Designing an antibody against the helix-turn-helix domain of BvgA

How does an antibody fit a surface where oily, polar and charged groups lie side by side? The target is the LuxR-type helix-turn-helix domain of BvgA, a transcription regulator from Bordetella bronchiseptica. The site spans helices and a loop, mixing phenylalanine, methionine and leucines with hydroxyl groups, amides and arginines.

Target sequence: DSTLISVLSNRELTVLQLLAQGMSNKDIADSMFLSNKTVSTYKTRLLQKLNATSLVELIDLAKRNN

Starting antibody variable domains: VH: EVQLVESGGGLVQPGGSLRLSCAASGFTFRDYFMHWVRQSPGKGLEWVARIYPDDGSTRYADSVKGRFTISADTSKNTAYLQMNSLRAEDTAIYYCSRSLSTDHPSFGYWGQGTLVTVSS VL: DIQMTQSPILLSASVGDRVTITCRASQDIYYLLAWYQQRTNGSPRLLIYSANTLQSGVPSRFSGSRSGTDFTLTISSLQPEDIADYYCQQLGGGRATFGAGTKVEIK

Folding the sequences together gives this model.
């Protein structure tokens, strides 16, 4: 379903993909040259945009939609 | 307006030391990643180090780890690169750069560069 | 380590030509790629970030694209002021690795 991709920016999609691979906030921040605060902000935006209530749900959504 | 001004370059003998400065203005210094990037003749661009001034976290390229130290003084809005045990291959123009924004890590702003020459 | 293979090293083209520069990453870097322009005696200038997002103030003739680990910078109609060196840069894996660069000249 292309709807998931259309609501996320390239950076948001990248963060989601890294979360789906099991990376921690620290690993994502280090990998993307972002602060931990910024990674947390992206996670909040992802939860809001995808109507997810938890990281587990967010990762499940990512895996179902690739 | 964002401005980055490098200084401290010069001629130094192998084994010597230099400290480069990057004076920053026009933005909230502690909130943005700062980088050093060097460019030697014929080799293009090479990332050297970065610092996040808010928490002081750093990362280094393998080629300089243990010899160079990046630091930041938030009271002076200045980033530094302390270069020790200099080698001929460290000869380059050194640029400082700031991330594009707090959300975009690409190198959006660059200084004019300062030349470091390591020669006997 | 993530390696970036940039091609061509030298590109000669005529004014008005469509110009394509390619970078290939040695592993998946998602959209963590930027393109820079550097004119003679100038500092690098960001053109494109997040693989395909045009930086403010950059002419619309510049564009970027991604297909897997292959990234392309396109200049739709080469202008004399586009004579410069061009570099891709990956921002993944905790390192910022630049491609070797492409020199663009007018023949």
């Amino acid at each position: 379903d292309s709807t998931l991709i259309s609501v996320l920016s390239n950076r948001e999609l990248t963060v989601l993909q890294l979360l789906a691979q099991g990376m921690s906030n620290k690993d994502i921040a280090d990998s993307m040259f972002l602060s931990n605060k910024t990674v947390s902000t992206y996670k909040t935006r992802l939860l809001q945009k995808l109507n997810a209530t938890s990281l587990v749900e967010l990762i499940d959504l990512a895996k179902r939609n690739n | 307006e964002v401005q980055l001004v490098e200084s401290g370059g010069g001629l130094v003998q192998p084994g010597g030391s230099l400290r480069l400065s990057c004076a920053a203005s026009g933005f909230t210094f502690r909130d943005y990643f700062m980088h050093w990037v060097r460019q030697s003749p014929g080799k293009g661009l090479e990332w050297v180090a970065r610092i996040y001034p808010d928490d002081g976290s750093t990362r280094y390229a393998d080629s300089v780890k243990g010899r160079f130290t990046i630091s930041a003084d938030t009271s002076k809005n200045t980033a530094y690169l302390q270069m020790n045990s200099l080698r001929a291959e460290d000869t380059a123009i050194y640029y400082c750069s700031r991330s594009l924004s707090t959300d975009h890590p690409s190198f959006g702003y660059w200084g004019q560069g300062t030349l470091v020459t390591v020669s006997s | 380590d993530i390696q970036m293979t940039q091609s061509p090293i030298l590109l000669s083209a005529s004014v008005g030509d469509r110009v394509t520069i390619t970078c290939r990453a040695s592993q998946d870097i998602y959209y963590l790629l930027a393109w820079y322009q550097q004119r003679t005696n100038g500092s690098p200038r960001l053109l494109i970030y997040s693989a395909n997002t045009l930086q403010s103030g950059v002419p619309s003739r510049f564009s970027g694209s991604r297909s897997g680990t292959d990234f392309t910078l396109t200049i739709s109609s080469l202008q004399p002021e586009d004579i410069a060196d061009y570099y891709c840069q990956q921002l993944g894996g905790g390192r910022a690795t630049f491609g070797a660069g492409t020199k663009v000249e007018i023949k």

All structures and binding effects here are computed predictions, with no experimental measurement behind them. HC and LC mark the antibody's heavy and light chains, numbered sequentially along each, and CDRs are its binding loops. Each candidate is made from and compared with the working design, the best so far.

1. Problem: What happens on changing LC tyrosine 31 to glycine in CDR-L1? Solution: Predicted binding is much weaker, so tyrosine stays. Its ring rests against target Asn10 and Leu13, whereas the glycine candidate cannot be placed reliably. Losing that packing is the likely cause.

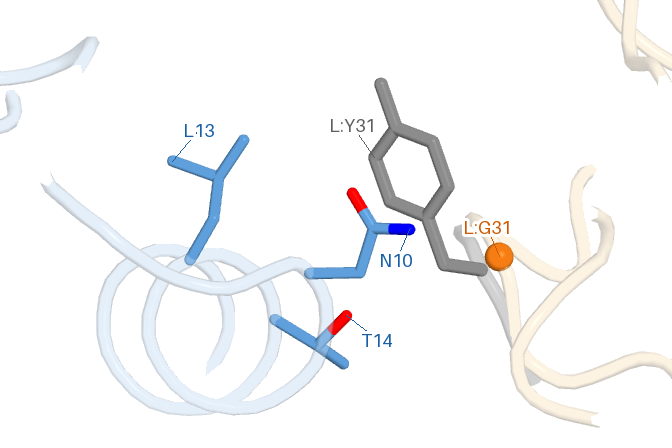
LC tyrosine 31 to glycine, with the old side chain gray, the new residue orange, and target Asn10, Leu13 and Thr14 blue. The close-ups each come from a single predicted structure, whose polar contacts are dashed; only those that persist from model to model count as bonds in the text.

2. Problem: How does LC glycine 93 to serine fare in CDR-L3? Solution: Predicted affinity is about the same, and glycine remains. Its backbone hydrogen-bonds to target Ser31, which serine only grazes. The contacts do not explain why this loss costs so little.

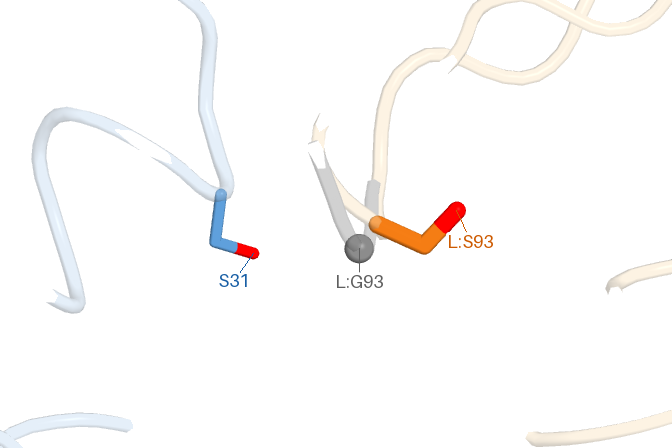
LC glycine 93 to serine, beside target Ser31.

3. Problem: What does LC alanine 96 to aspartate do in CDR-L3? Solution: It is expected to hurt badly and is dropped. Alanine lies against target Phe33, while the aspartate candidate has no dependable modelled placement. A larger, charged group probably fits poorly beside that ring.

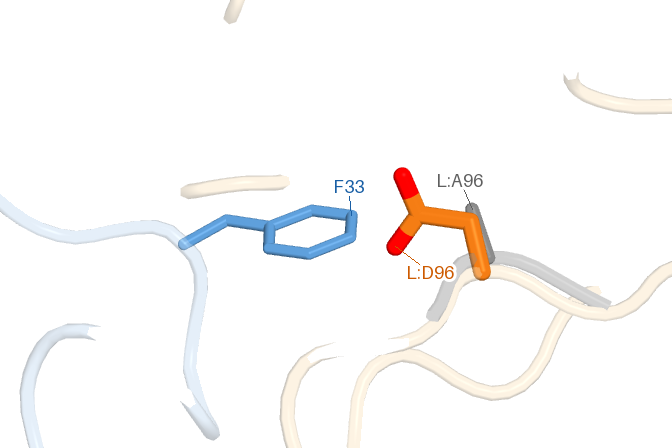
LC alanine 96 to aspartate, overlaid on the earlier design's pose near target Phe33.

4. Problem: What follows from LC leucine 91 to isoleucine in CDR-L3? Solution: Predicted affinity increases, and this becomes the working design. Leucine contacts target Phe33, and isoleucine reaches target Met32 as well. HC Trp47 and HC Arg50 also settle against target Phe33, while LC Ala96 loses its packing there. Moving the side chain's branch point seems to seat this hydrophobic patch better.

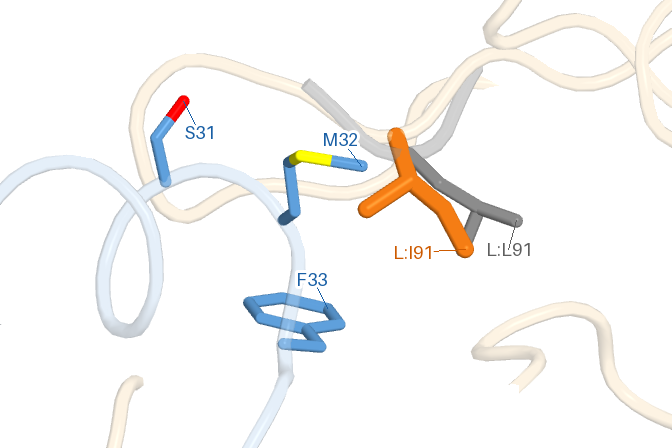
LC leucine 91 to isoleucine, with target Ser31, Met32 and Phe33.

5. Problem: What is the effect of HC phenylalanine 33 to tyrosine in CDR-H1? Solution: Predicted binding is weaker, so phenylalanine stays. Both rings contact target Phe33 and Leu34. Tyrosine adds a hydrogen bond to the target Leu34 backbone, and HC Arg50 gains a salt bridge with target Asp30, but HC Trp47 leaves target Phe33. The polar gains may not repay the lost packing.

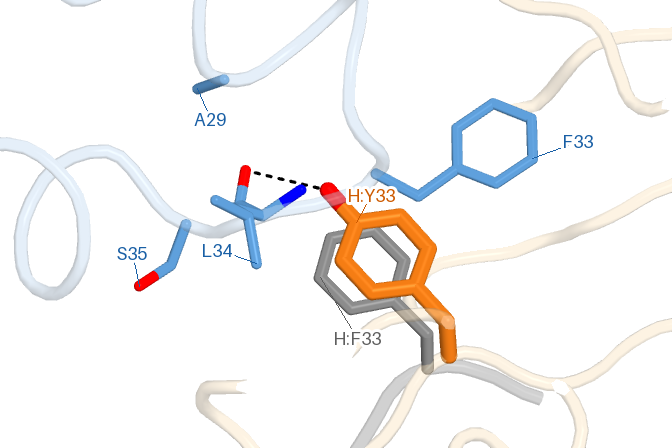
HC phenylalanine 33 to tyrosine, near target Ala29, Phe33, Leu34 and Ser35.

6. Problem: What comes of HC histidine 104 to aspartate in CDR-H3? Solution: The mutation is expected to help and joins the working design. Histidine lies against target Arg11 and hydrogen-bonds to it. Aspartate forms a salt bridge instead, and LC Ser50 gains a hydrogen bond to the same arginine. A negative partner plausibly suits that positive charge better.

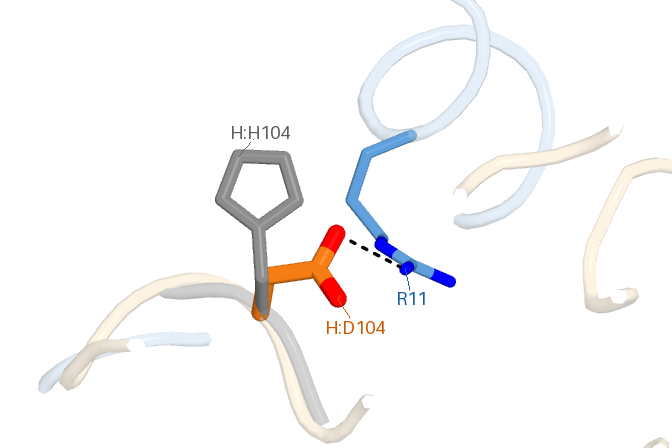
HC histidine 104 to aspartate, beside target Arg11.

7. Problem: How does LC tyrosine 31 to methionine fare? Solution: Predicted affinity decreases, and tyrosine is retained. Methionine keeps the contact with target Asn10 but misses target Leu13. Together with the glycine result, this suggests that a broad ring is useful for spanning both.

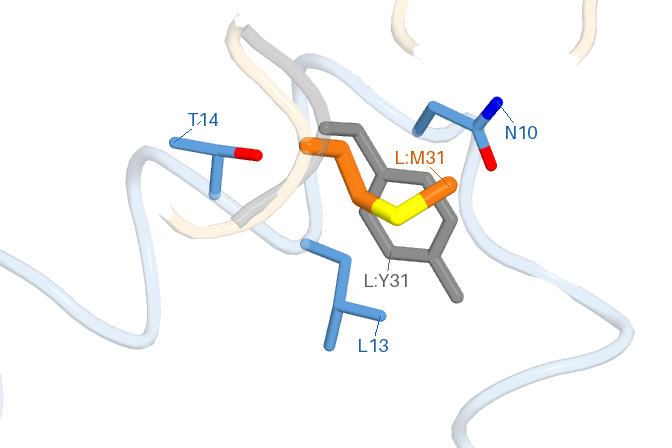
LC tyrosine 31 to methionine, with target Asn10, Leu13 and Thr14.

8. Problem: What does HC aspartate 103 to methionine do in CDR-H3? Solution: Predicted binding is stronger, and methionine is carried forward. The salt bridge with target Arg45 disappears, but the backbone hydrogen bond to target Tyr42 survives, and methionine lies along target Thr38, Thr41 and Tyr42. Covering their methyl groups and ring apparently outweighs the charge pair.

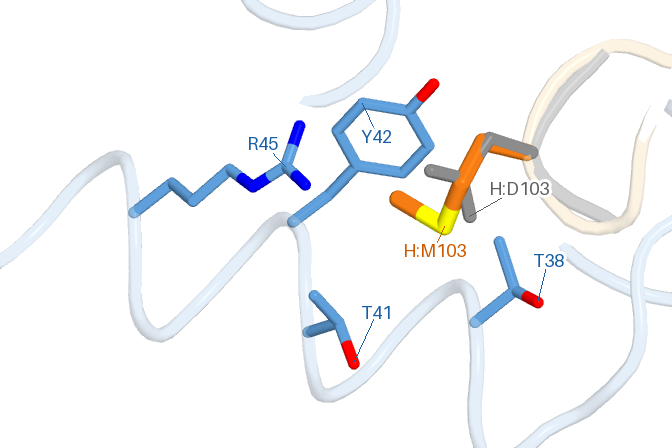
HC aspartate 103 to methionine, among target Thr38, Thr41, Tyr42 and Arg45.

9. Problem: What happens with LC asparagine 52 to aspartate in CDR-L2? Solution: Predicted affinity is essentially unchanged, so the working design keeps asparagine. Either side chain hydrogen-bonds to target Asn10, a neutral partner that seems indifferent to the added charge.

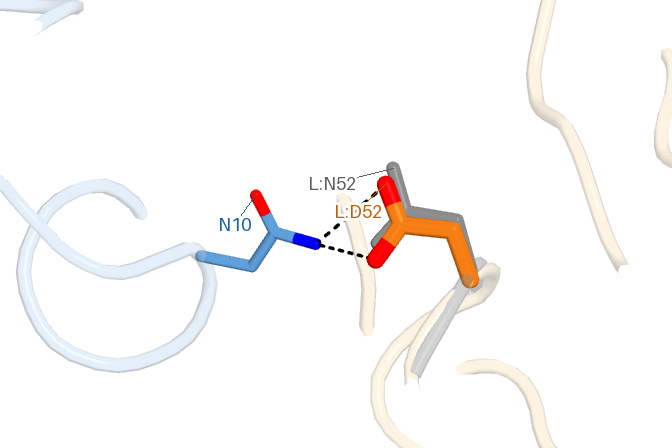
LC asparagine 52 to aspartate, beside target Asn10.

10. Problem: What results from combining HC tyrosine 52 to histidine and HC arginine 59 to proline in CDR-H2 with HC threonine 102 to tryptophan in CDR-H3? Solution: Together they are expected to hurt, and none is kept. Histidine loses tyrosine's packing with target Ser35, and proline loses arginine's faint contact with target Asp30 and Phe33. Tryptophan preserves the backbone hydrogen bond to target Thr38 and adds packing with target Thr38 and Thr41. Elsewhere, LC Ile91 leaves target Met32 and LC Ala96 regains target Phe33. No single mutation can be blamed.

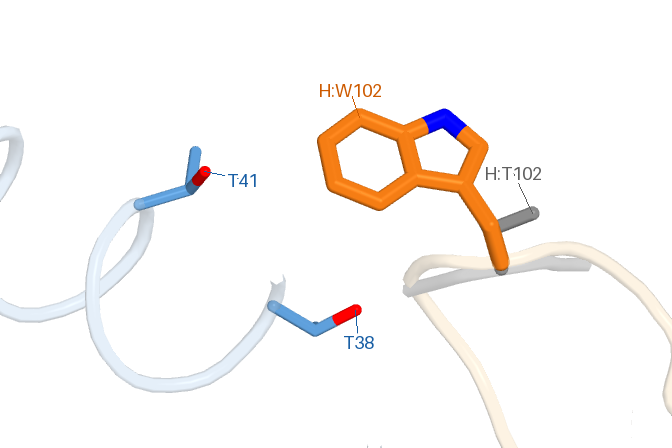
HC threonine 102 to tryptophan, near target Thr38 and Thr41.

11. Problem: What does HC arginine 59 to serine do? Solution: Predicted binding holds about level, and arginine remains. It only skims target Asp30 and Phe33, and serine just brushes the latter, so there is probably little to lose.

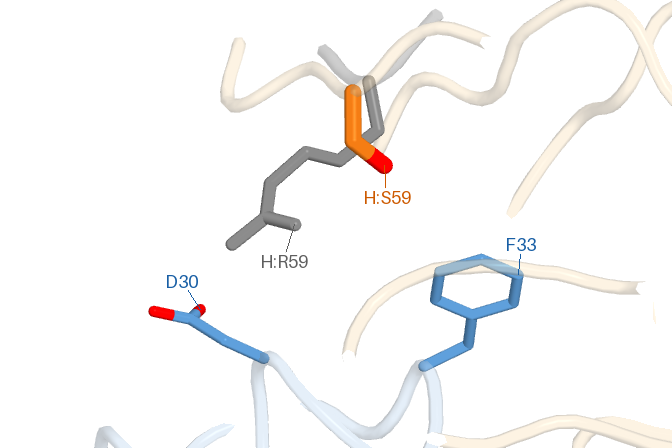
HC arginine 59 to serine, with target Asp30 and Phe33.

12. Problem: How does LC tyrosine 30 to arginine fare in CDR-L1? Solution: Predicted affinity decreases, so tyrosine stays. It covers target Thr14, Gln17 and Leu18 and hydrogen-bonds to target Gln21. Arginine keeps the packing with target Thr14 and Gln17 and hydrogen-bonds to the latter, but loses the rest. The ring likely matches this partly hydrophobic helix face better.

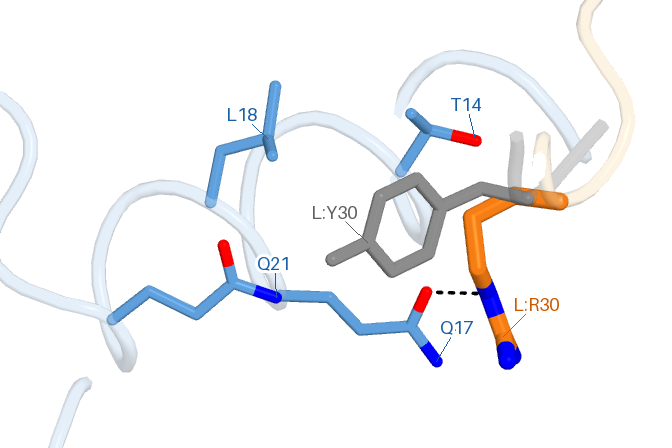
LC tyrosine 30 to arginine, alongside target Thr14, Gln17, Leu18 and Gln21.

13. Problem: What results from combining HC phenylalanine 107 to methionine in CDR-H3, LC asparagine 52 to aspartate in CDR-L2 and LC glycine 92 to phenylalanine in CDR-L3? Solution: Predicted binding is stronger, and all three enter the working design. Where glycine scarcely meets target Ser31, phenylalanine presses against target Leu18 and Ser31. LC Asp52 keeps the hydrogen bond to target Asn10, neither residue at HC 107 makes lasting target contact, and HC Pro105 loses target Met32. The new ring is a plausible contributor, but this candidate cannot separate the mutations.

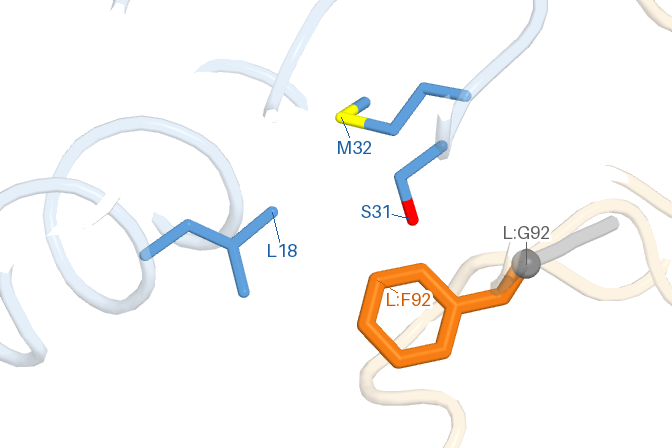
LC glycine 92 to phenylalanine, with target Leu18, Ser31 and Met32.

14. Problem: What follows from HC aspartate 104 to proline? Solution: Predicted affinity decreases sharply, and aspartate is retained. Simple packing replaces the salt bridge with target Arg11. HC Pro105 also loses target Arg11, LC Ile91 loses target Phe33, and LC Gly94 loses its backbone hydrogen bond with target Ser31. Besides removing the charge, proline may distort the loop.

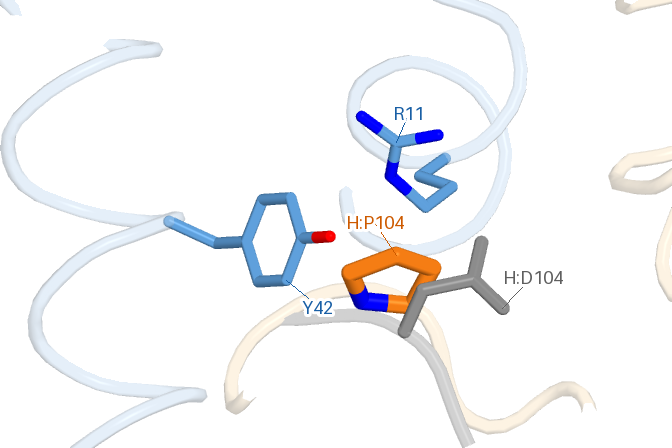
HC aspartate 104 to proline, near target Arg11 and Tyr42.

15. Problem: What is the effect of LC arginine 95 to glutamine in CDR-L3? Solution: Little change in binding is predicted, so arginine stays. Both residues merely graze target Phe33. HC Arg59 gains packing with that ring, and HC Asp104 with target Arg11, without evident benefit.

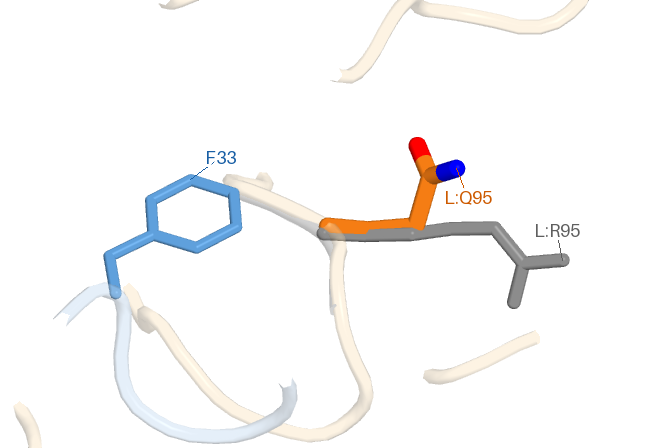
LC arginine 95 to glutamine, beside target Phe33.

16. Problem: What happens with LC phenylalanine 92 to glycine? Solution: Predicted binding is weaker, and phenylalanine remains. Packing with target Leu18 and Ser31 gives way to glancing contacts from target Asp30 through Phe33. HC Phe33, HC Thr102 and LC Tyr30 lose contacts too, and gains elsewhere, including a salt bridge between HC Asp54 and target Lys37, do not compensate. This reversal isolates LC Phe92 and supports its contribution to candidate 13.

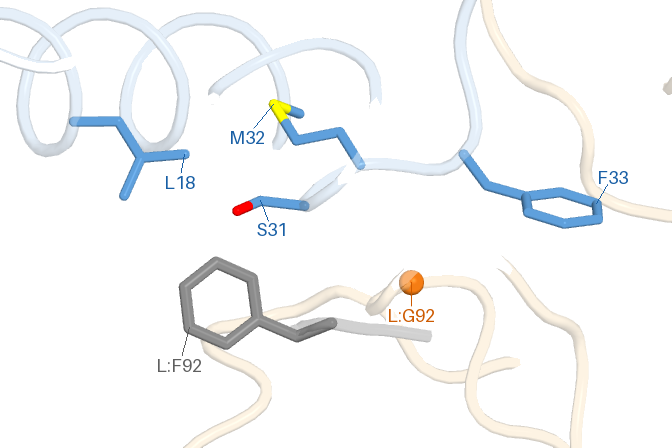
LC phenylalanine 92 to glycine, with target Leu18, Ser31, Met32 and Phe33.

17. Problem: How does LC alanine 96 to tyrosine fare? Solution: It is expected to hurt greatly and is set aside. Tyrosine leans on target Phe33, which alanine now hardly reaches, but the backbone hydrogen bond between LC Gly94 and target Ser31 is lost. Since aspartate also does badly here, limited room is a reasonable explanation.

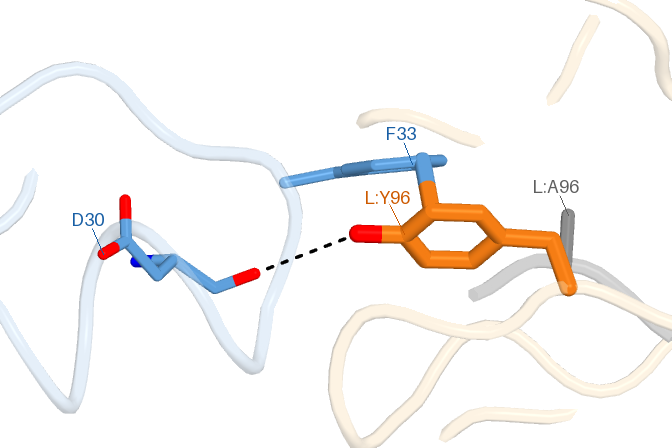
LC alanine 96 to tyrosine, near target Asp30 and Phe33.

18. Problem: What does HC tyrosine 52 to leucine do? Solution: Predicted affinity decreases, so tyrosine is kept. Its ring rests on target Ser35, which leucine only brushes. HC Asp54, HC Arg59 and HC Met103 gain contacts, but HC Phe33 leaves target Phe33, LC Tyr31 leaves target Leu13, and HC Thr102 loses its hydrogen bond to target Thr38. The flat ring may help align the wider interface.

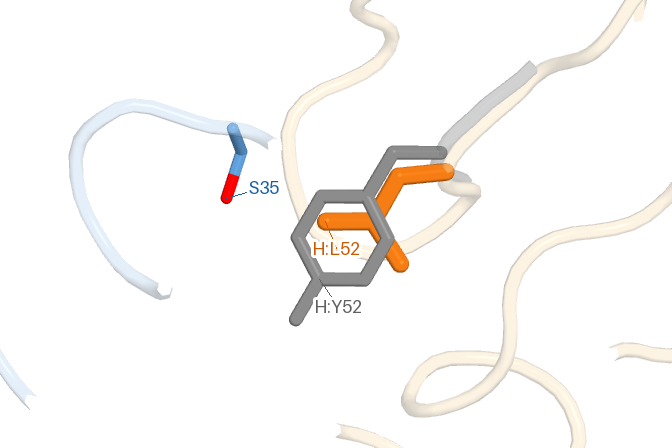
HC tyrosine 52 to leucine beside target Ser35, with the earlier antibody overlaid on the new pose.

The best design overall is candidate 13, with far stronger predicted binding than the start and a confidently modelled interface. Its new residues are HC Met103, Asp104 and Met107, and LC Asp52, Ile91 and Phe92.

Final sequence: VH: EVQLVESGGGLVQPGGSLRLSCAASGFTFRDYFMHWVRQSPGKGLEWVARIYPDDGSTRYADSVKGRFTISADTSKNTAYLQMNSLRAEDTAIYYCSRSLSTMDPSMGYWGQGTLVTVSS VL: DIQMTQSPILLSASVGDRVTITCRASQDIYYLLAWYQQRTNGSPRLLIYSADTLQSGVPSRFSGSRSGTDFTLTISSLQPEDIADYYCQQIFGGRATFGAGTKVEIK

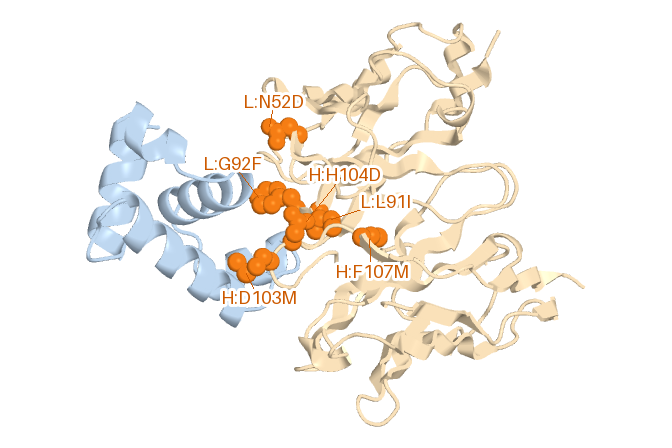
The final complex, with the target pale blue, the antibody pale orange and side chains that differ from the start as orange spheres.

The predictions favor a binder that surrounds target Met32 and Phe33 with close packing, here from branched LC Ile91 together with HC Phe33, His35, Trp47, Arg50 and Pro105. They favor aromatic rings at LC 30, 31 and 92 along the target helix from Asn10 to Gln21, and at HC 52 against target Ser35. In CDR-H3, they prefer an acid at HC 104 facing target Arg11, next to a flexible hydrophobic side chain at HC 103 covering target Thr38, Thr41 and Tyr42. The backbones of LC Gly93 and Gly94 hydrogen-bond to target Ser31.

The same predictions argue against bulk or negative charge at LC 96, proline at HC 104, an added hydroxyl at HC 33, and trading the contacting rings for small or flexible side chains. The single mutations tried at LC 52, 93 and 95 and HC 59 matter little. A new hydrogen bond or salt bridge is best weighed against the packing it displaces.